The target was an anti-anti-sigma factor from Actinomycetes.

Target sequence: MASVSEPPSTPFEVHRDRVDPHTVHLVGELDLATRDLLAAALSEAARPGHDLVVDCSQLDFIDASGISVLVHAAGMLGEGRLRLTSLRPGPAELIDLLDLPATVPNLCRDGSTR

Starting binder sequence: DEEEEDDTERKRKRIKMLRELAKQLQDEIDRAASSGSEGSRDEIRILKKLLRKLERLLEKEAEEEEEEED

Every structure and every effect on binding described here came from computation, not experiment.

## Design 1: Leu47Phe

In the Leu47Phe variant, the binder's predicted hold on the target was weaker. On the binder's second helix, phenylalanine lay against the target's Ser68 and Val71, as leucine had. However, hydrogen bonds from binder Glu28 to target Ser65 and from binder Glu43 to target Ser68 disappeared, so the larger ring may have unsettled its surroundings. The starting binder remained the working design.

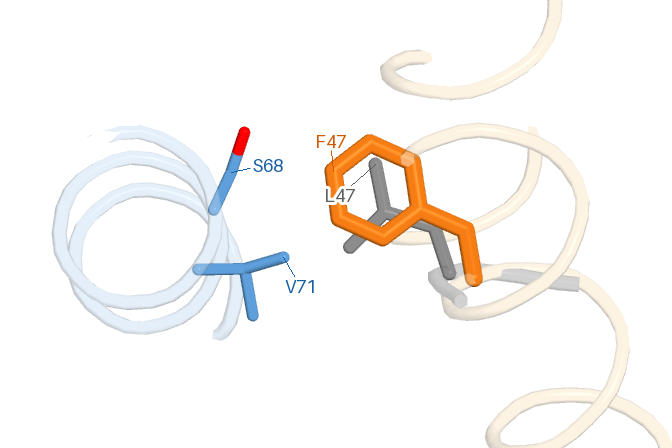
Leu47Phe beside target Ser68 and Val71, with the old side chain gray, the new one orange and the target's residues blue. Here and below, any dashes link polar atoms that lie close in one sampled model; the text counts only contacts that most of the models share.

## Design 2: Leu47Met and Leu50Gln

Relative to the working design, Leu47Met with Leu50Gln greatly weakened the modelled association. Methionine only grazed target Ser68 and lost Val71. Nearby, binder Leu50 had rested against the target's Leu98, Leu100 and Thr103, whereas glutamine kept only Thr103, forming a hydrogen bond to it. That bond was probably a poor trade for hydrophobic packing, although either substitution could have driven the loss.

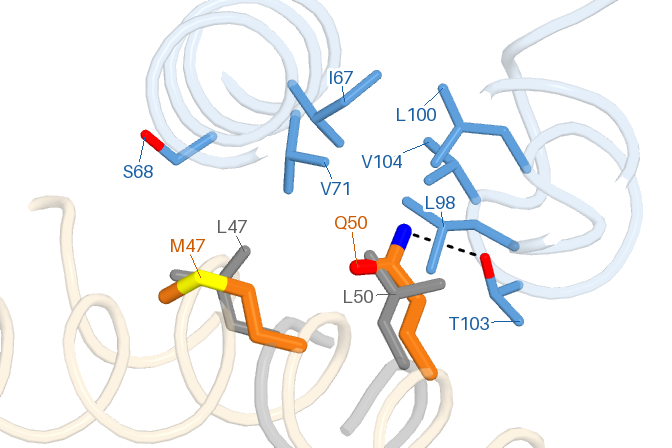
Leu47Met and Leu50Gln with target Ser68, Val71, Leu98, Leu100 and Thr103.

## Design 3: Met17Tyr and Leu21Val

Met17Tyr with Leu21Val, both on the first helix, rendered the binder about as sticky as before in the prediction. Tyrosine brushed target Leu94 and Leu97, little more than methionine's light touch on Leu97. Valine kept leucine's contact with target Leu94 but lost Ala64, suggesting that position 21 did not need leucine's full length. Neither was kept.

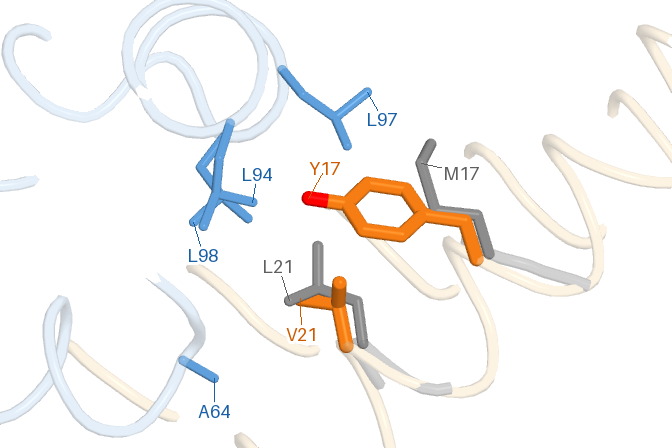
Met17Tyr and Leu21Val with target Ala64, Leu94, Leu97 and Leu98.

## Design 4: Ile46Leu and Leu54Glu

When introduced together into the second helix, Ile46Leu and Leu54Glu impaired predicted binding. Leu46 retained target Val71 and added Thr103 and Val104, while Glu54 hardly reached target Leu98, which Leu54 had rested against. Placing a charge beside that hydrophobic residue may have been costly, but the two effects were not separated.

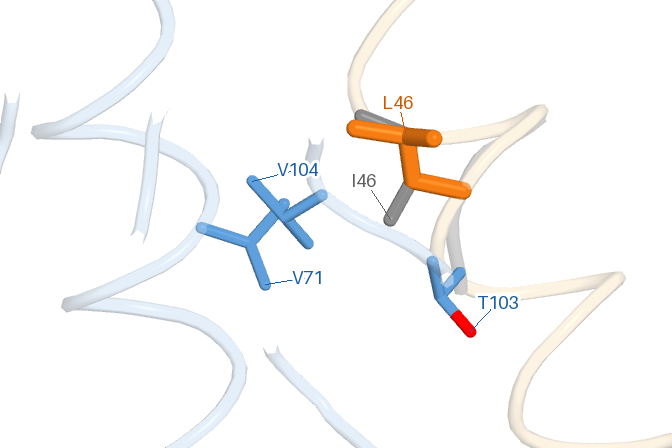
Ile46Leu with target Val71, Thr103 and Val104.

## Design 5: Ser40Tyr

The Ser40Tyr mutant was classed as neutral for predicted affinity. Serine, early in the second helix, had made no consistent contact with the target. Tyrosine settled against target His72, and binder Glu43 gained contact with target Val71. This extra packing at the edge of the site evidently added little, and the substitution was dropped.

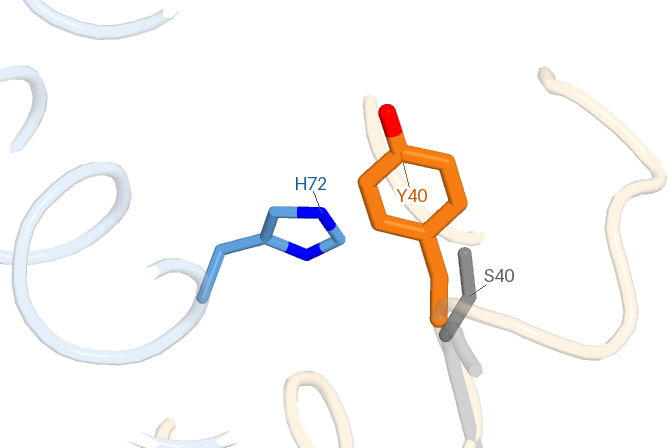
Ser40Tyr beside target His72.

## Design 6: Glu43Thr and Leu54Ala

Glu43Thr with Leu54Ala was flagged in the prediction as probably tighter than the working design. Threonine kept glutamate's hydrogen bond to target His72, but not the packing against it or the bond to Ser68. Alanine gave up leucine's contact with target Leu98. Elsewhere, binder Leu21 now reached that Leu98, and binder Ile46 reached Val104 and Pro105 in a target loop.

The smaller side chains may have let the helices settle more snugly, though neither could be credited alone. Both were carried forward as the new working design.

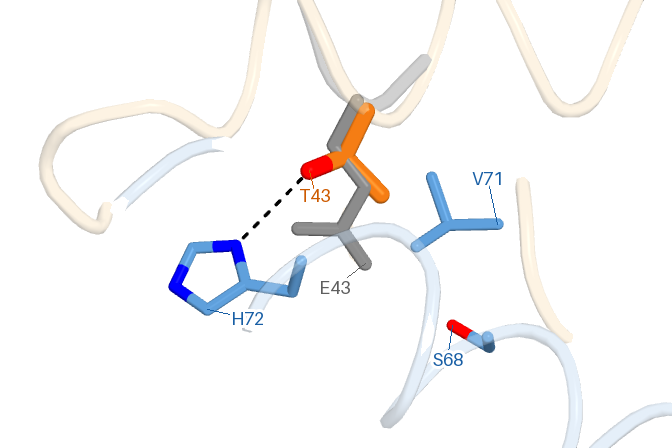
Glu43Thr with target Ser68, Val71 and His72.

## Design 7: Leu25Phe and Gly39Ser

With Leu25Phe and Gly39Ser, the binder's computed hold on the target was essentially unchanged. On the first helix, phenylalanine extended leucine's contact with target Ala64 to Ile67 and Leu98, but binder Leu21 lost Leu98. The ring may simply have taken over a neighbor's role. Serine, like glycine, only skimmed target His72. Neither was adopted.

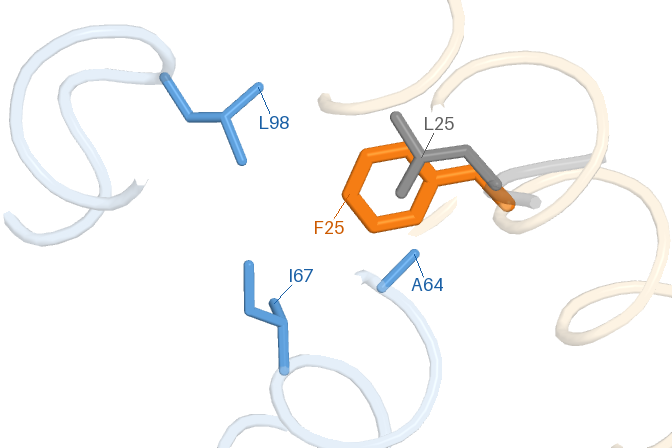
Leu25Phe with target Ala64, Ile67 and Leu98.

## Design 8: Leu18Phe and Glu28Lys

Compared with the working design, Leu18Phe with Glu28Lys sharply weakened the predicted association. The variant could not be placed reliably on the target, so its contacts were unknown. Binder Leu18 had only brushed target Leu97, but Glu28 had formed a salt bridge with target Arg35 and hydrogen bonds to Ser65 and Ser68. Putting a positive lysine opposite that arginine was the likelier cause, although it was not tested alone.

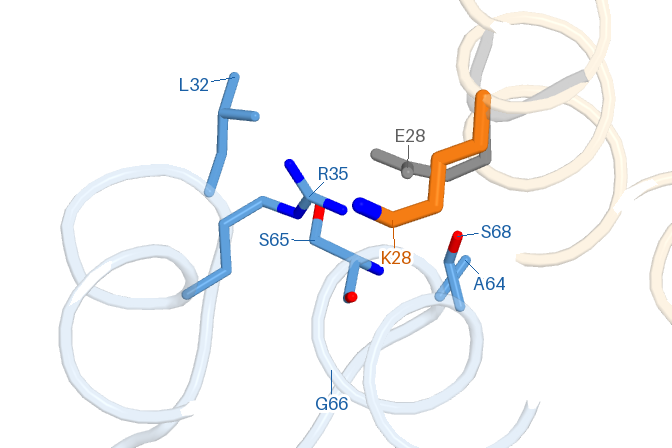
Glu28Lys, with the variant laid onto the earlier design's pose, near target Arg35, Ser65 and Ser68.

## Design 9: Gly39Ser

On its own, Gly39Ser left the modelled binder no more or less sticky toward the target. Serine made the same glancing contact with target His72 as glycine, and binder Ile46 lost target Pro105 without apparent cost. The added hydroxyl seemed to find no useful partner, and glycine stayed.

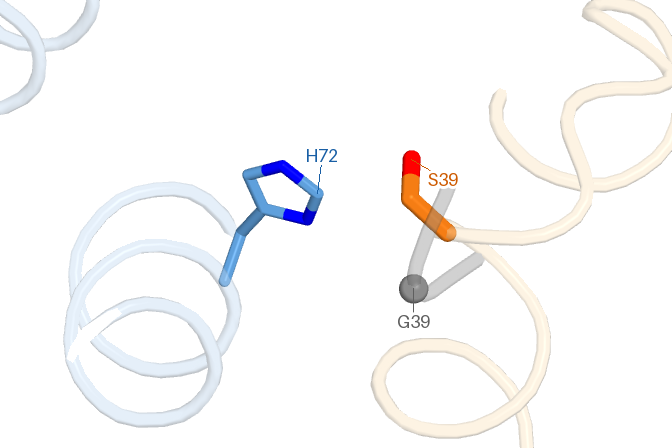
Gly39Ser beside target His72.

## Design 10: Leu47Ser and Leu50His

Introducing Leu47Ser and Leu50His severely impaired predicted binding. Serine scarcely reached target Ser68. Histidine kept target Leu98 and hydrogen-bonded to Thr103, but lost Leu100. Binder Thr43 also lost its bond to target His72, and binder Lys49 its contact with target Thr103. As in design 2, a new bond to Thr103 apparently could not offset removing both leucines.

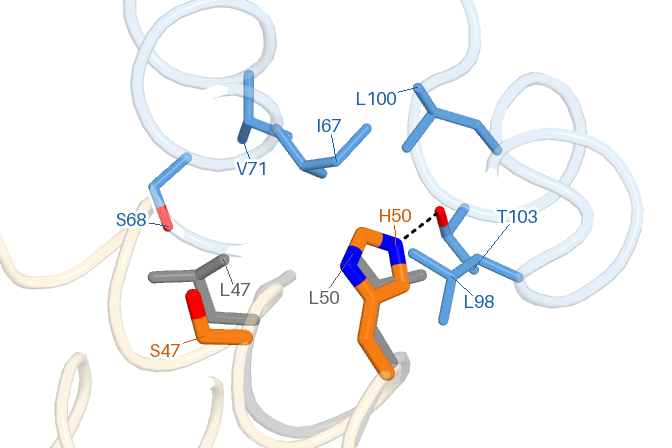
Leu47Ser and Leu50His with target Ser68, Val71, Leu98, Leu100 and Thr103.

## Design 11: Ser40Tyr

Ser40Tyr, now alongside Thr43 and Ala54, was classed as affinity-neutral in the prediction. Tyrosine turned serine's faint contact with target His72 into proper packing, and binder Thr43 also leaned against that histidine. More contact with His72 thus seemed to offer little in either background, and serine was retained.

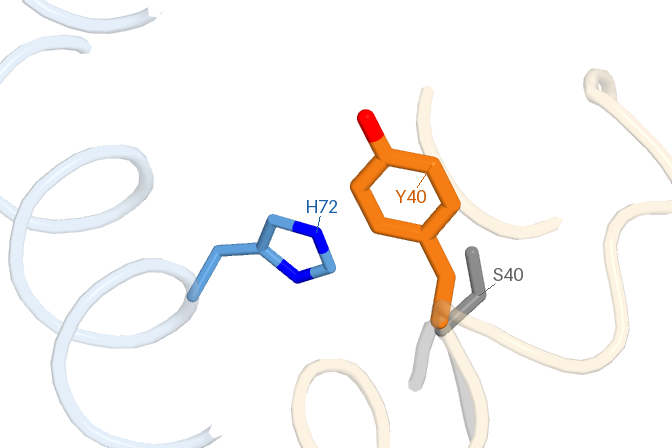
Ser40Tyr next to target His72.

## Design 12: Gly39Lys and Leu47Ala

Gly39Lys with Leu47Ala was predicted to be much looser than the working design. Neither new residue made lasting contact with the target, whereas Gly39 had grazed His72 and Leu47 had rested on Ser68. Hydrogen bonds from binder Glu28 to target Ser68 and from binder Thr43 to target His72 also vanished. Leu47 may have supported these polar contacts, though the lysine could have contributed to the loss.

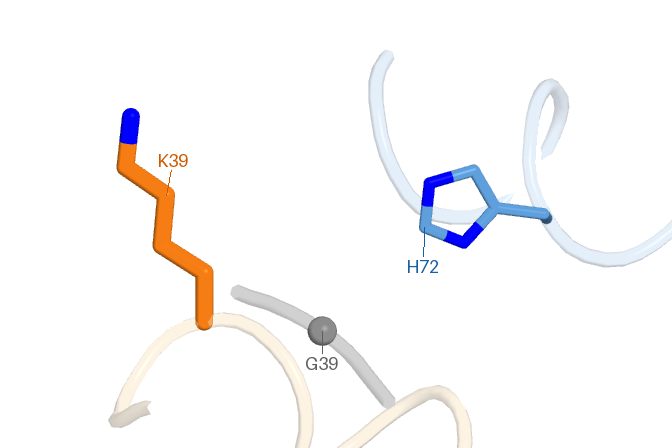
Gly39Lys near target His72.

## Design 13: Arg31Lys and Leu57Met

In the variant carrying Arg31Lys and Leu57Met, the expected hold on the target was about the same. Lysine, like arginine, left a positive charge near target Arg35, and methionine took over leucine's contact with target Leu97. Both preserved the local chemistry, which probably explained the tie. Binder Glu28 lost its bond to target Ser65 with no evident penalty. Neither substitution was kept.

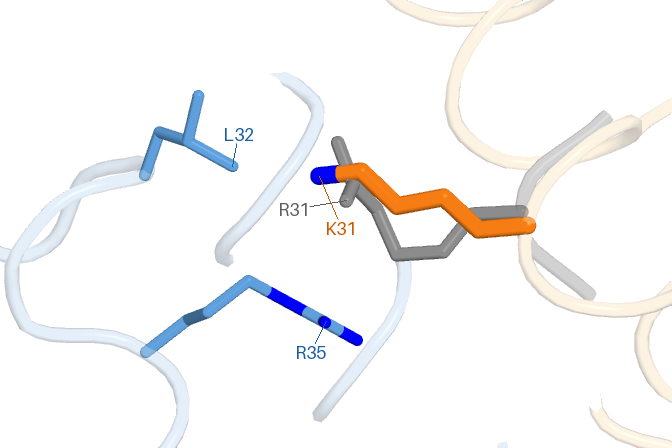
Arg31Lys with target Leu32 and Arg35.

## Design 14: Thr43Gln

Relative to the working design, Thr43Gln did not appreciably alter the computed association. Threonine had hydrogen-bonded to target His72. The longer glutamine lay against that histidine and bonded to target Ser68, including its backbone. Either uncharged polar residue seemed to suit this spot, and threonine stayed.

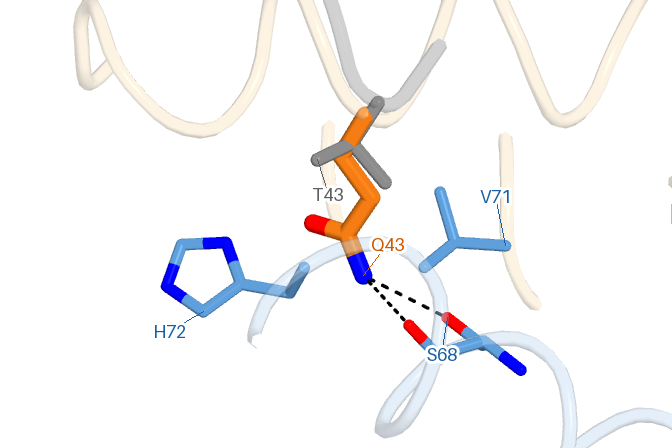
Thr43Gln with target Ser68, Val71 and His72.

## Design 15: Leu25Trp and Leu57Phe

Leu25Trp with Leu57Phe made the binder less sticky toward the target in the prediction. Leu25 had rested only on target Ala64; tryptophan added Ile67 and Leu98 and hydrogen-bonded to Ser68 and the Ala64 backbone. Phe57 kept leucine's contact with target Leu97. Nearby packing was reshuffled, with binder Met17 losing target Leu97 and binder Leu21 losing target Leu98. Crowding was possible, but the contacts did not clearly explain the decline.

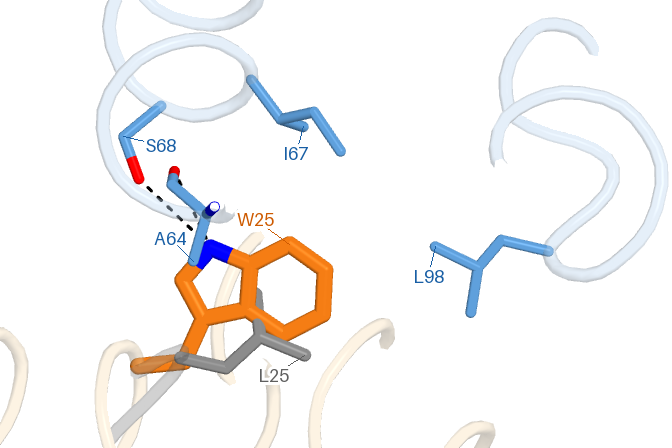
Leu25Trp with target Ala64, Ile67, Ser68 and Leu98.

## Design 16: Leu21Ala

When introduced into this binder, Leu21Ala improved predicted binding. Alanine kept leucine's contact with target Leu94 and gave up Leu98. Earlier on the same helix, binder Arg14 gained packing against target Leu97, and binder Met17 against target Glu93 and Leu94.

Trimming the side chain may have let the first helix lie closer to the target, a benefit not seen with the bulkier valine paired with Tyr17 in design 3. Binder Glu28 lost its bond to target Ser65, which again appeared dispensable. Ala21 joined Thr43 and Ala54 in the working design.

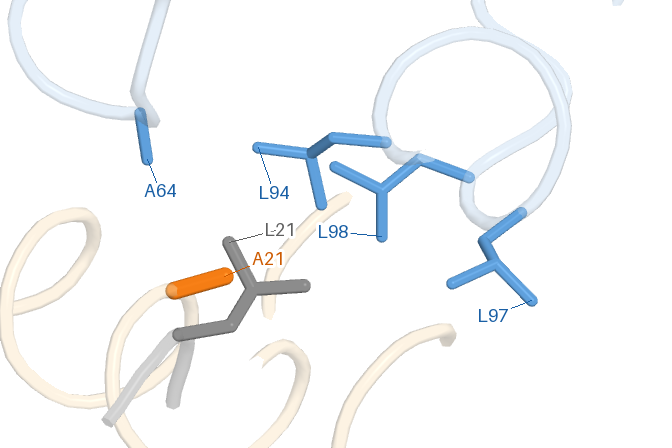
Leu21Ala with target Ala64, Leu94, Leu97 and Leu98.

## Design 17: Arg31Met and Leu47Ile

The mutant combining Arg31Met and Leu47Ile was classed as reducing predicted affinity. Methionine removed the like charge near target Arg35 but made no stable contact itself. Isoleucine only brushed target Ser68, Val71 and His72, where leucine had sat firmly on the first two, and binder Glu28 lost its bond to target Ser68. Isoleucine's different branching may have fitted poorly, outweighing any relief of charge repulsion, though neither substitution was isolated.

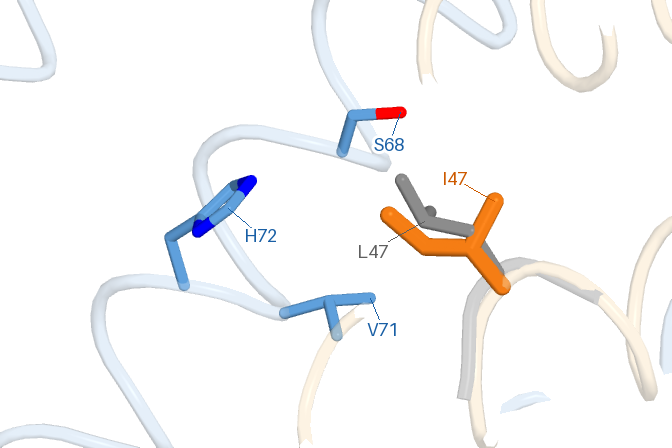
Leu47Ile with target Ser68, Val71 and His72.

## Design 18: Ala21Arg and Leu25Ile

Ala21Arg with Leu25Ile was flagged as probably far looser than the working design in the prediction. Arginine still touched target Leu94, while position 25 traded target Ala64 for Leu98. Binder Arg14 lost target Leu97, binder Met17 lost target Leu94, and binder Gln24 lost its hydrogen bond to target Asp63. A long, charged residue may have pushed the first helix off this hydrophobic surface, although isoleucine could have shared responsibility.

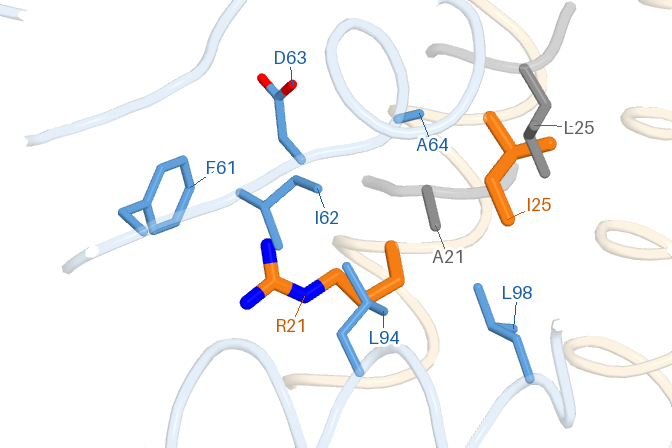
Ala21Arg and Leu25Ile with target Asp63, Ala64, Leu94 and Leu98.

## Design 19: Leu18Trp and Ile46Met

With Leu18Trp and Ile46Met, the binder's modelled hold on the target was weaker. Tryptophan spread across target Leu94, Leu97 and Leu98, where leucine had only grazed Leu97. Methionine kept isoleucine's contacts with target Val71 and Val104 but lost Pro105. That contact had also been lost without cost in design 9, so the contacts left this result unexplained.

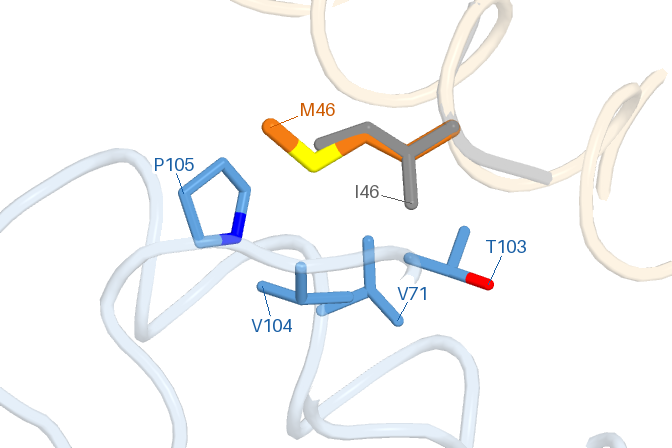
Ile46Met with target Val71, Thr103, Val104 and Pro105.

## The final design and the target's preferences

The best design overall was design 16, carrying Leu21Ala, Glu43Thr and Leu54Ala. It was predicted to bind better than the starting binder, and its interface was modelled with confidence.

Final binder sequence: DEEEEDDTERKRKRIKMLREAAKQLQDEIDRAASSGSEGSRDTIRILKKLLRKAERLLEKEAEEEEEEED

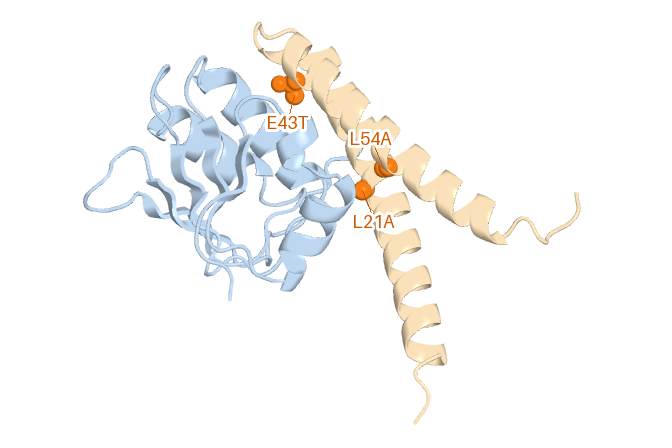
The final complex, with the target pale blue, the binder pale orange and the side chains that differ from the start as orange spheres.

On the binder's second helix, the predictions favored a hydrophobic center: Leu47 against target Ser68 and Val71, Leu50 against target Leu100 and Thr103, and Ile46 against target Val71, Val104 and Pro105. Every design replacing one of these fared worse, though only Leu47Phe was tested alone. Position 43 suited an uncharged polar residue beside target His72, and position 54 accepted alanine.

On the first helix, they favored acidic Glu28 facing target Arg35 and Ser68, polar Gln24 bonding to target Asp63 and the Ala64 backbone, and Leu25 resting on that alanine. A small residue at 21 was preferred, apparently letting binder Met17 and Arg14 lie along the target's Leu94 and Leu97. Binder Lys13 also formed a salt bridge with target Glu93.

The predictions argued against a positive charge at 28, charged residues at 21 or 54, and polar residues at 47 or 50, though all of this evidence came from paired substitutions. No design adding an aromatic ring was an improvement, even when the ring touched more of the target. Overall, they favored a close fit of modestly sized side chains over added bulk.